# Side-chain swaps in a minibinder against an antirestriction protein

The target was an antirestriction protein: MHQNINTSEAIRLLKEDNYANWSWSGAQALVEYIEDLESSEDIRIEFDEVAFRCDFSEYSSALEAAQDYGFIPEDDEDEDDVESSAIAYLEDKTTVIKFEGGVIIQQF

The starting binder was: NLKKLLKNLQISDPEILAEEYKNFTITDIEKRINDYFLFLKGEDPSKEVQKAIKKDIRILRDRYRYLKSQ

The two are predicted to dock like this:
Amino acid sequence: MHQNINTSEAIRLLKEDNYANWSWSGAQALVEYIEDLESSEDIRIEFDEVAFRCDFSEYSSALEAAQDYGFIPEDDEDEDDVESSAIAYLEDKTTVIKFEGGVIIQQF
Amino acid sequence: NLKKLLKNLQISDPEILAEEYKNFTITDIEKRINDYFLFLKGEDPSKEVQKAIKKDIRILRDRYRYLKSQ
């Protein structure tokens, strides 16, 4: 992440952010995403809790996230199909970070 | 006065808000962002109010990034 912070420290600092509600799994997923971005783009991204909580939001499901942006689920779809449709809706519009227990989206 | 600010946000032009924030310090911006996050966490406002707040947070974040880069 930041050159002065290792992966484990970054995850802990996100989890300790009292203004955000990062889960442990969400904080890990976000840090891994940022580190993958640093590697793939060959850049350094400063660790900045304010910037991260302003750019990214964690939800317990893609449906919950997509509904904030106007997604309307089909009445006759089962839960798994609705979730897949919500993911597709979001991925057409923004970055979606999927992890066990939820999703993080880049706010748009 | 947060309630009054929130009412004005629902009808405010984003460009007017962005111009106002040019007079804020980094500390002023951080405080406003932090106050919004605490409000969202504690008050569970309507989706309309949440949307207005999130829109303002985006404007504040853009200014925050600019000031941090100088």

All structures and binding changes here were predicted by a computational model, not measured.

## Lys54Trp and Arg65Asp

The first mutant replaced binder Lys54 and Arg65, which formed salt bridges with target Asp68 and Asp55, respectively. The predicted effect was strongly unfavorable for binding, so the starting design remained the baseline, the best design so far. No reliable bound arrangement emerged. Both swaps removed positive charge facing acidic residues, and the new aspartate may have repelled target Asp55.

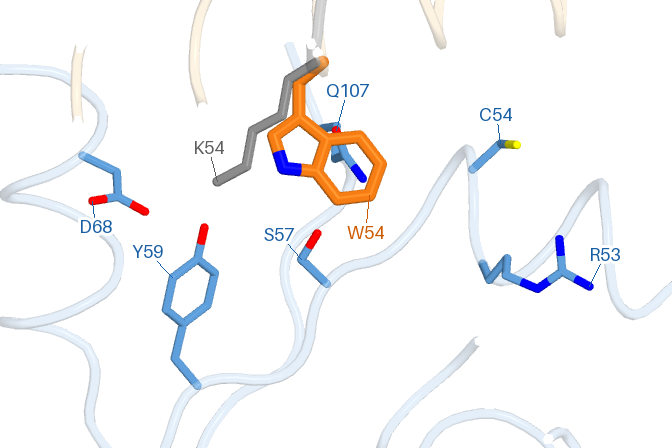
Lys54Trp overlaid on the baseline's pose, with the old side chain gray, the new one orange, and target residues, including Tyr59 and Asp68, blue. Only one of the repeated predictions is pictured each time, with dashes for its possible hydrogen bonds; the text goes by what most predictions agree on, which may be fewer bonds.

## Arg58Leu

Binder Arg58, which only grazed target Gln107 and Phe108, became leucine. With this swap, predicted binding went up, and the mutant became the baseline. Leu58 rested against target Phe108, probably because a compact hydrocarbon suited the aromatic ring better than a flexible, charged side chain did.

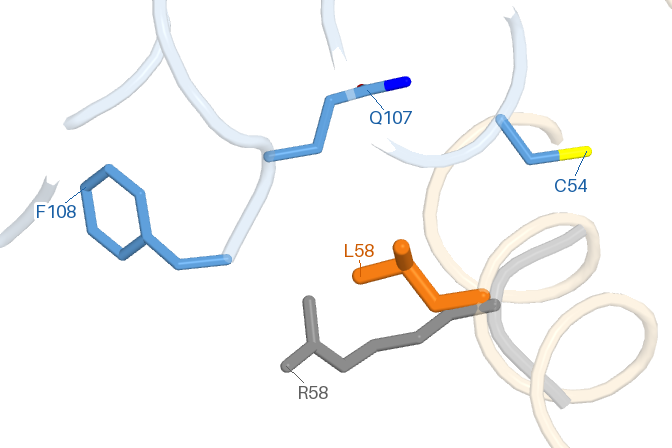
Arg58Leu beside target Cys54, Gln107 and Phe108.

## Asn34Met and Tyr64Leu

Binder Asn34 lay against target Tyr19 and hydrogen-bonded to target Arg53, while binder Tyr64 hydrogen-bonded to target Asp48 and also touched target Val50 and Ala51. After swaps to methionine and leucine, the modelled interface was plausibly far less stable, and neither was kept. The binder could not be placed with confidence, perhaps because neither new side chain could supply the lost hydrogen bonds.

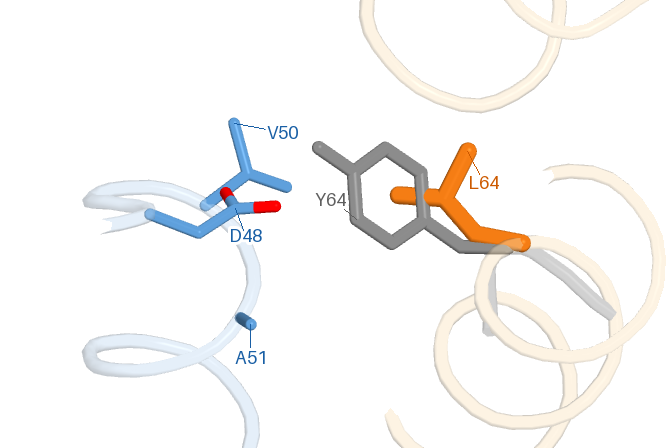
Tyr64Leu overlaid on the baseline's pose, near target Asp48, Val50 and Ala51.

## Lys47Gln, Ile57Leu and Leu58Gln

These swaps altered binder Lys47, Ile57 and Leu58, whose respective target partners were Asp68, Cys54 and Phe108. Computed scoring placed the mutant below the baseline, which stood. Gln47 and Leu57 made no lasting contact, and Gln58 only brushed target Phe108. Losing a salt bridge, shifting a side-chain branch and making a hydrophobic contact polar could each have contributed.

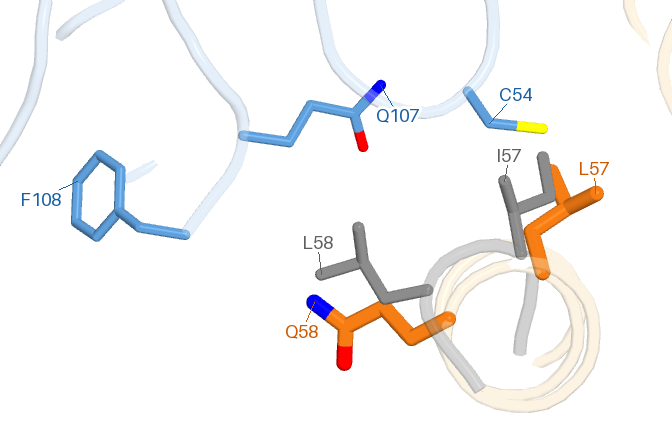
Leu58Gln and Ile57Leu with target Cys54, Gln107 and Phe108.

## Gly42Asn

Binder Gly42, in the third helix, had no consistent contact with the target. Swapping it for asparagine was predicted to be roughly neutral for binding, and the baseline was retained. Asn42 found no partner either, which likely explained the indifference.

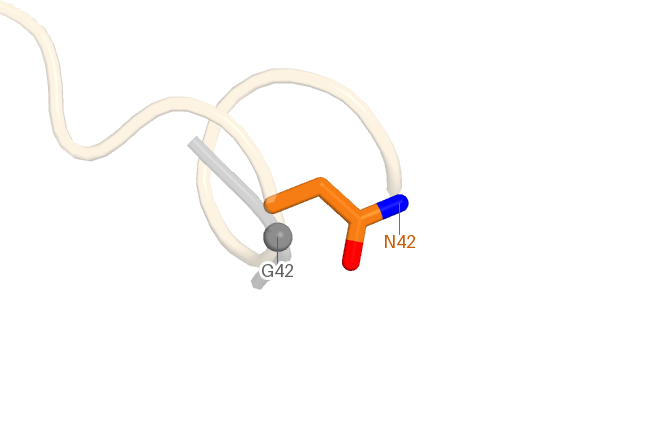
Gly42Asn, with no target residue close enough to draw.

## Phe37Glu and Lys41Ile

Binder Phe37 nestled against target Tyr19, Arg53 and Cys54, and binder Lys41 hydrogen-bonded to the target backbone at Asn18 and Ala20. When they became glutamate and isoleucine, predicted binding fell sharply, and the mutant was dropped. Both new residues merely skimmed the target, and binder Ile33 lost contact with target Val50. Glutamate was probably a poor substitute for a broad nonpolar ring, and isoleucine's side chain could not donate hydrogen bonds.

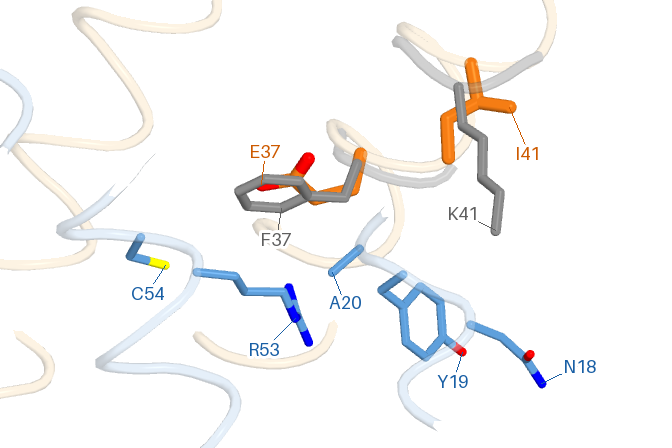
Phe37Glu and Lys41Ile with target Asn18, Tyr19, Ala20, Arg53 and Cys54.

## Arg65Asn

Binder Arg65, the salt-bridge partner of target Asp55, became asparagine. The modelled interface was plausibly about as stable as before, and the baseline kept arginine. Asn65 made only glancing contact with target Ala51, suggesting that the bridge was dispensable when a small polar residue took over.

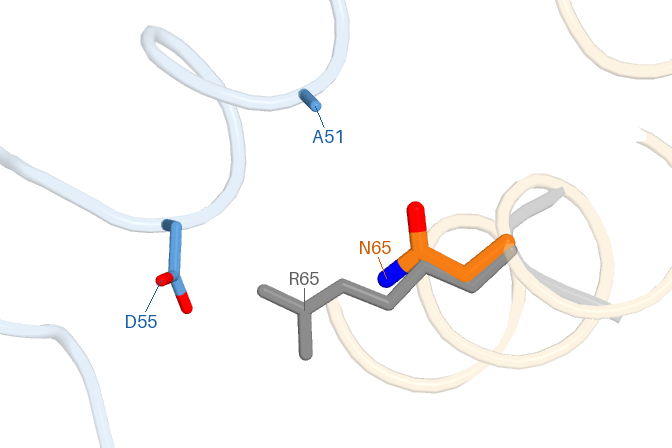
Arg65Asn near target Ala51 and Asp55.

## Leu38Phe and Arg61Met

Before these swaps, binder Leu38 leaned on target Tyr19, and binder Arg61 lay across target Cys54 and Asp55, forming a salt bridge with the latter. The prediction put the mutant about level with the baseline, which stayed. Phe38 still met target Tyr19, Met61 covered target Ala51 and Cys54, and binder Tyr64 lost its contact with target Val50. New nonpolar packing may have offset the losses.

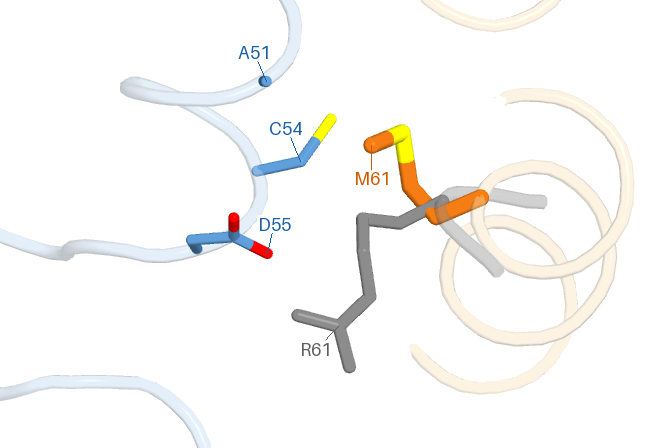
Arg61Met beside target Ala51, Cys54 and Asp55.

## Asn34Met and Arg65Trp

This mutant changed binder Asn34, which engaged target Tyr19 and Arg53, and binder Arg65, which paired with target Asp55. The computed effect on binding was highly unfavorable, and both swaps were discarded. With no trustworthy complex to inspect, the missing hydrogen bond at position 34 and the bulk at 65 were both suspects.

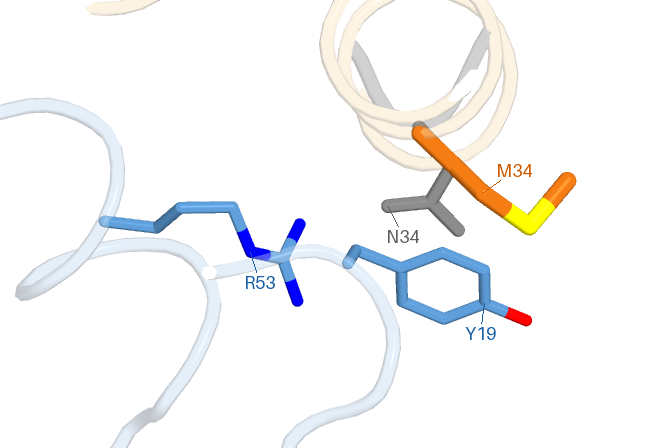
Asn34Met with target Tyr19 and Arg53.

## Lys47Tyr and Leu58Glu

Binder Lys47 formed a salt bridge with target Asp68, and binder Leu58 sat against target Phe108. With tyrosine and glutamate in their places, expected binding dropped steeply, leaving the baseline unchanged. The model settled on no convincing pose. Removing a positive charge near an aspartate and putting a negative one beside a hydrophobic ring could both have hurt.

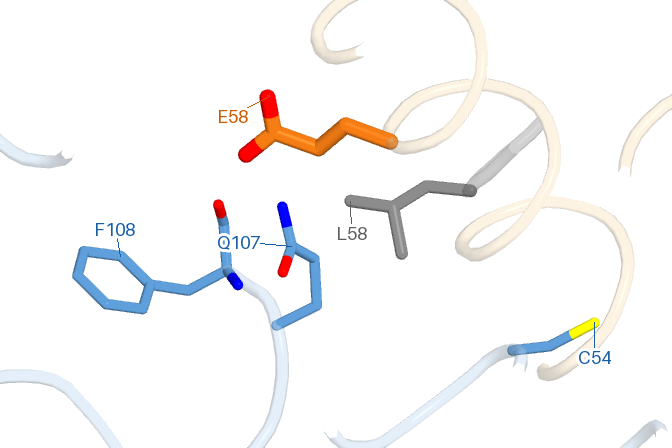
Leu58Glu near target Cys54, Gln107 and Phe108.

## Asn8Tyr and Arg61Val

Binder Asn8, in the first helix, had no regular target partner, whereas binder Arg61 touched target Cys54 and bridged to target Asp55. After swaps to tyrosine and valine, the predicted interface was plausibly more stable, and both entered the baseline. Tyr8 stayed unengaged, while Val61 fitted against target Ala51 and Cys54. A short hydrophobic side chain may have suited those small residues, although neither swap was tested alone.

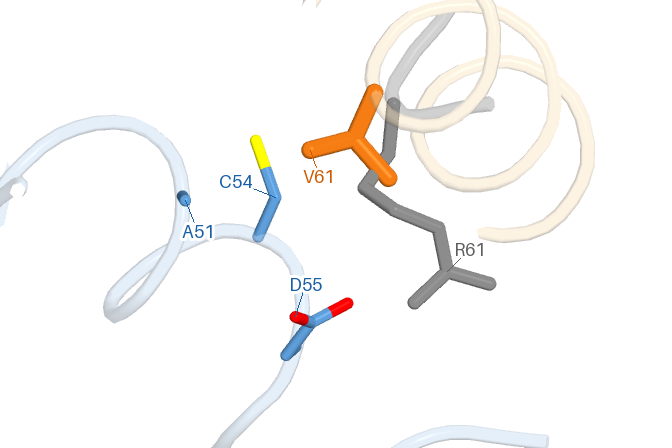
Arg61Val with target Ala51, Cys54 and Asp55.

## Leu5Ile, Gln10Glu and Ile29Val

These swaps affected binder Leu5 and Gln10 in the first helix and Ile29 in the third, none in sustained contact with the target. Computed scoring placed the mutant above the baseline, and all three were carried forward. The new residues also stayed off the interface, but binder Lys54 gained a hydrogen bond to target Tyr59. A subtle shift in the binder's helices was possible, though the contacts did not reveal the cause.

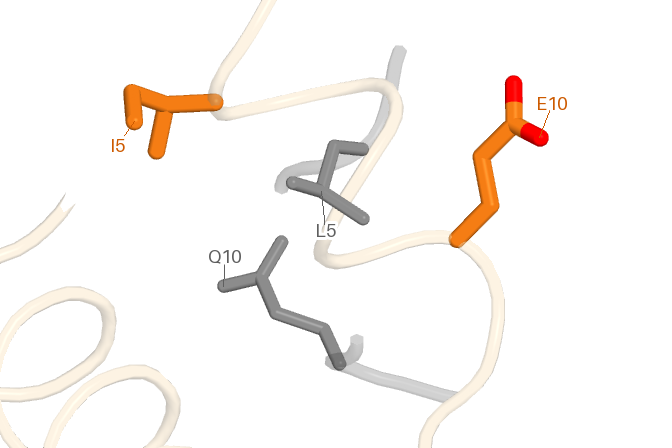
Leu5Ile and Gln10Glu, with the old binder overlaid on the new pose and no target residue near enough to draw.

## Asn34Trp and Leu58Ser

Binder Asn34, against target Tyr19 and Arg53, became tryptophan, and binder Leu58, by now touching target Gln107 and Phe108, became serine. The predicted effect was very unfavorable for binding, and the baseline held. The binder's placement was uncertain. Tryptophan may have crowded its site, while serine was probably too small and polar to replace leucine.

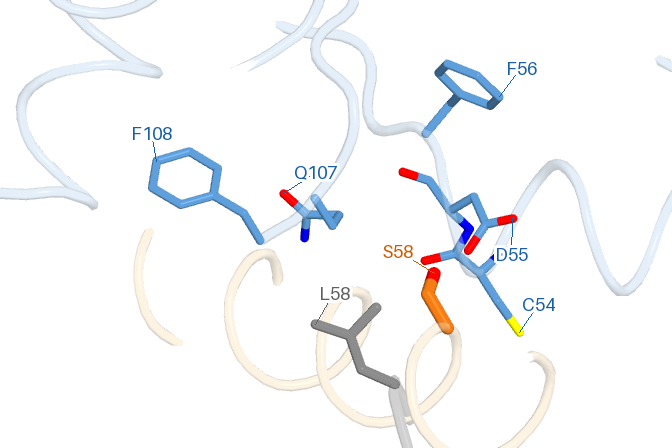
Leu58Ser overlaid on the baseline's pose, with target residues including Gln107 and Phe108.

## Asn34Ala

Binder Asn34, with its packing against target Tyr19 and hydrogen bond to target Arg53, was trimmed to alanine. Predicted binding went down sharply, so asparagine stayed. No dependable pose was found. This lone swap isolated the importance of Asn34, and since larger replacements had also appeared only in poorly ranked mutants, its size and polar amide probably both mattered.

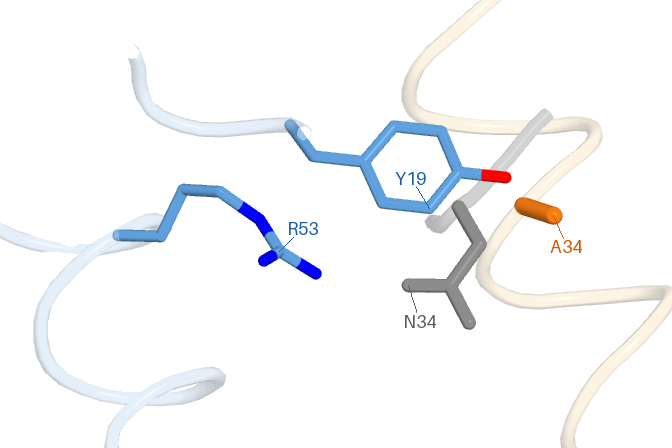
Asn34Ala beside target Tyr19 and Arg53.

## Phe37Tyr and Leu38Tyr

Binder Phe37 and Leu38 both touched target Tyr19, with Phe37 also reaching target Arg53 and Cys54. With tyrosine at both positions, the modelled interface was plausibly less stable, and the mutant was set aside. The packing persisted, and Tyr37 even added a hydrogen bond to the backbone of target Arg53, so the contacts did not explain the decline. Partly burying the hydroxyl groups may have carried a cost.

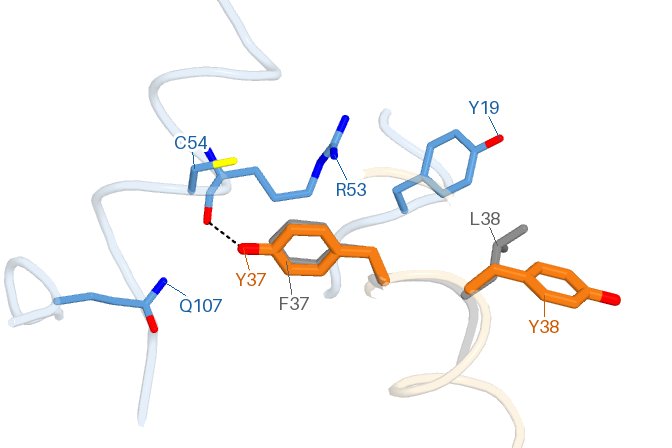
Phe37Tyr and Leu38Tyr with target Tyr19, Arg53, Cys54 and Gln107.

## Arg65Phe

Binder Arg65, still paired with target Asp55, became phenylalanine. The prediction ranked this mutant far below the baseline, and it was not kept. Phe65 lay on target Ala51 and binder Glu30 gained contact with target Val50, but binder Lys54, Ile57 and Leu58 lost their respective contacts with target Tyr59, Cys54 and Gln107. Because asparagine had been tolerated here in an earlier baseline, the bulky ring shifting the binder seemed a likelier cause than the lost salt bridge.

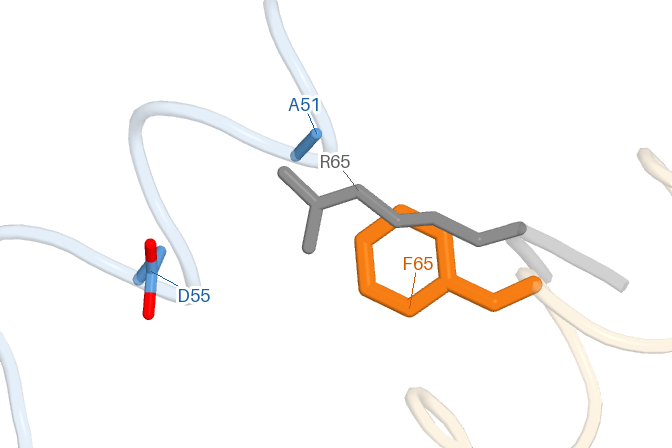
Arg65Phe near target Ala51 and Asp55.

## Leu5Ile, Asn8Tyr, Gln10Glu, Ile29Val, Arg58Leu and Arg61Val together

The best design carried these six swaps, had a confidently modelled interface and was predicted to bind far better than the start.

Its sequence was: NLKKILKYLEISDPEILAEEYKNFTITDVEKRINDYFLFLKGEDPSKEVQKAIKKDILILVDRYRYLKSQ

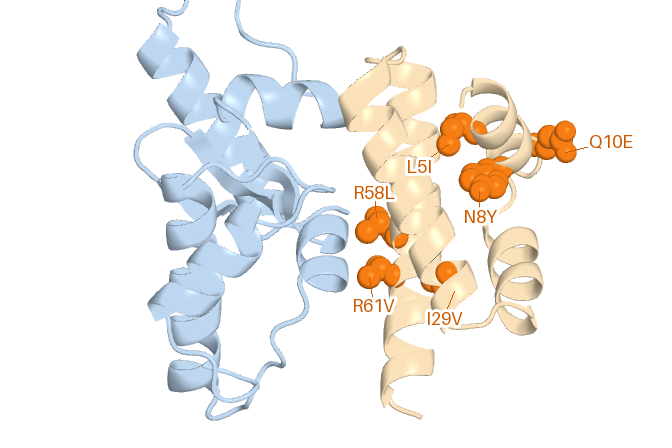
The whole final complex, with the target pale blue, the binder pale orange and the side chains that differ from the start as orange spheres.

## What this target wanted from a binder

The predictions favored an interface built on the binder's third and fourth helices. On the third, the clearest requirement was the small amide of Asn34, against target Tyr19 and Arg53. Around it, nonpolar Ile33, Phe37 and Leu38 covered target Tyr19, Val50 and Cys54, while binder Lys41 hydrogen-bonded to the target backbone.

On the fourth helix, they favored hydrophobic Ile57, Leu58 and Val61 facing target Ala51, Cys54 and Phe108, though only leucine's benefit was isolated. Charged and polar residues flanked this patch: binder Lys47 and Lys54 paired with target Asp68, binder Tyr64 hydrogen-bonded to target Asp48, and binder Lys68 bridged to target Glu46 and Asp48. Binder position 65 accepted arginine or asparagine.

The predictions argued most directly against removing binder Asn34 or placing a bulky aromatic at 65. On the weaker evidence of combined swaps, they also discouraged acidic or polar replacements at 37 and 58, and giving up Tyr64 or the lysines at 41, 47 and 54.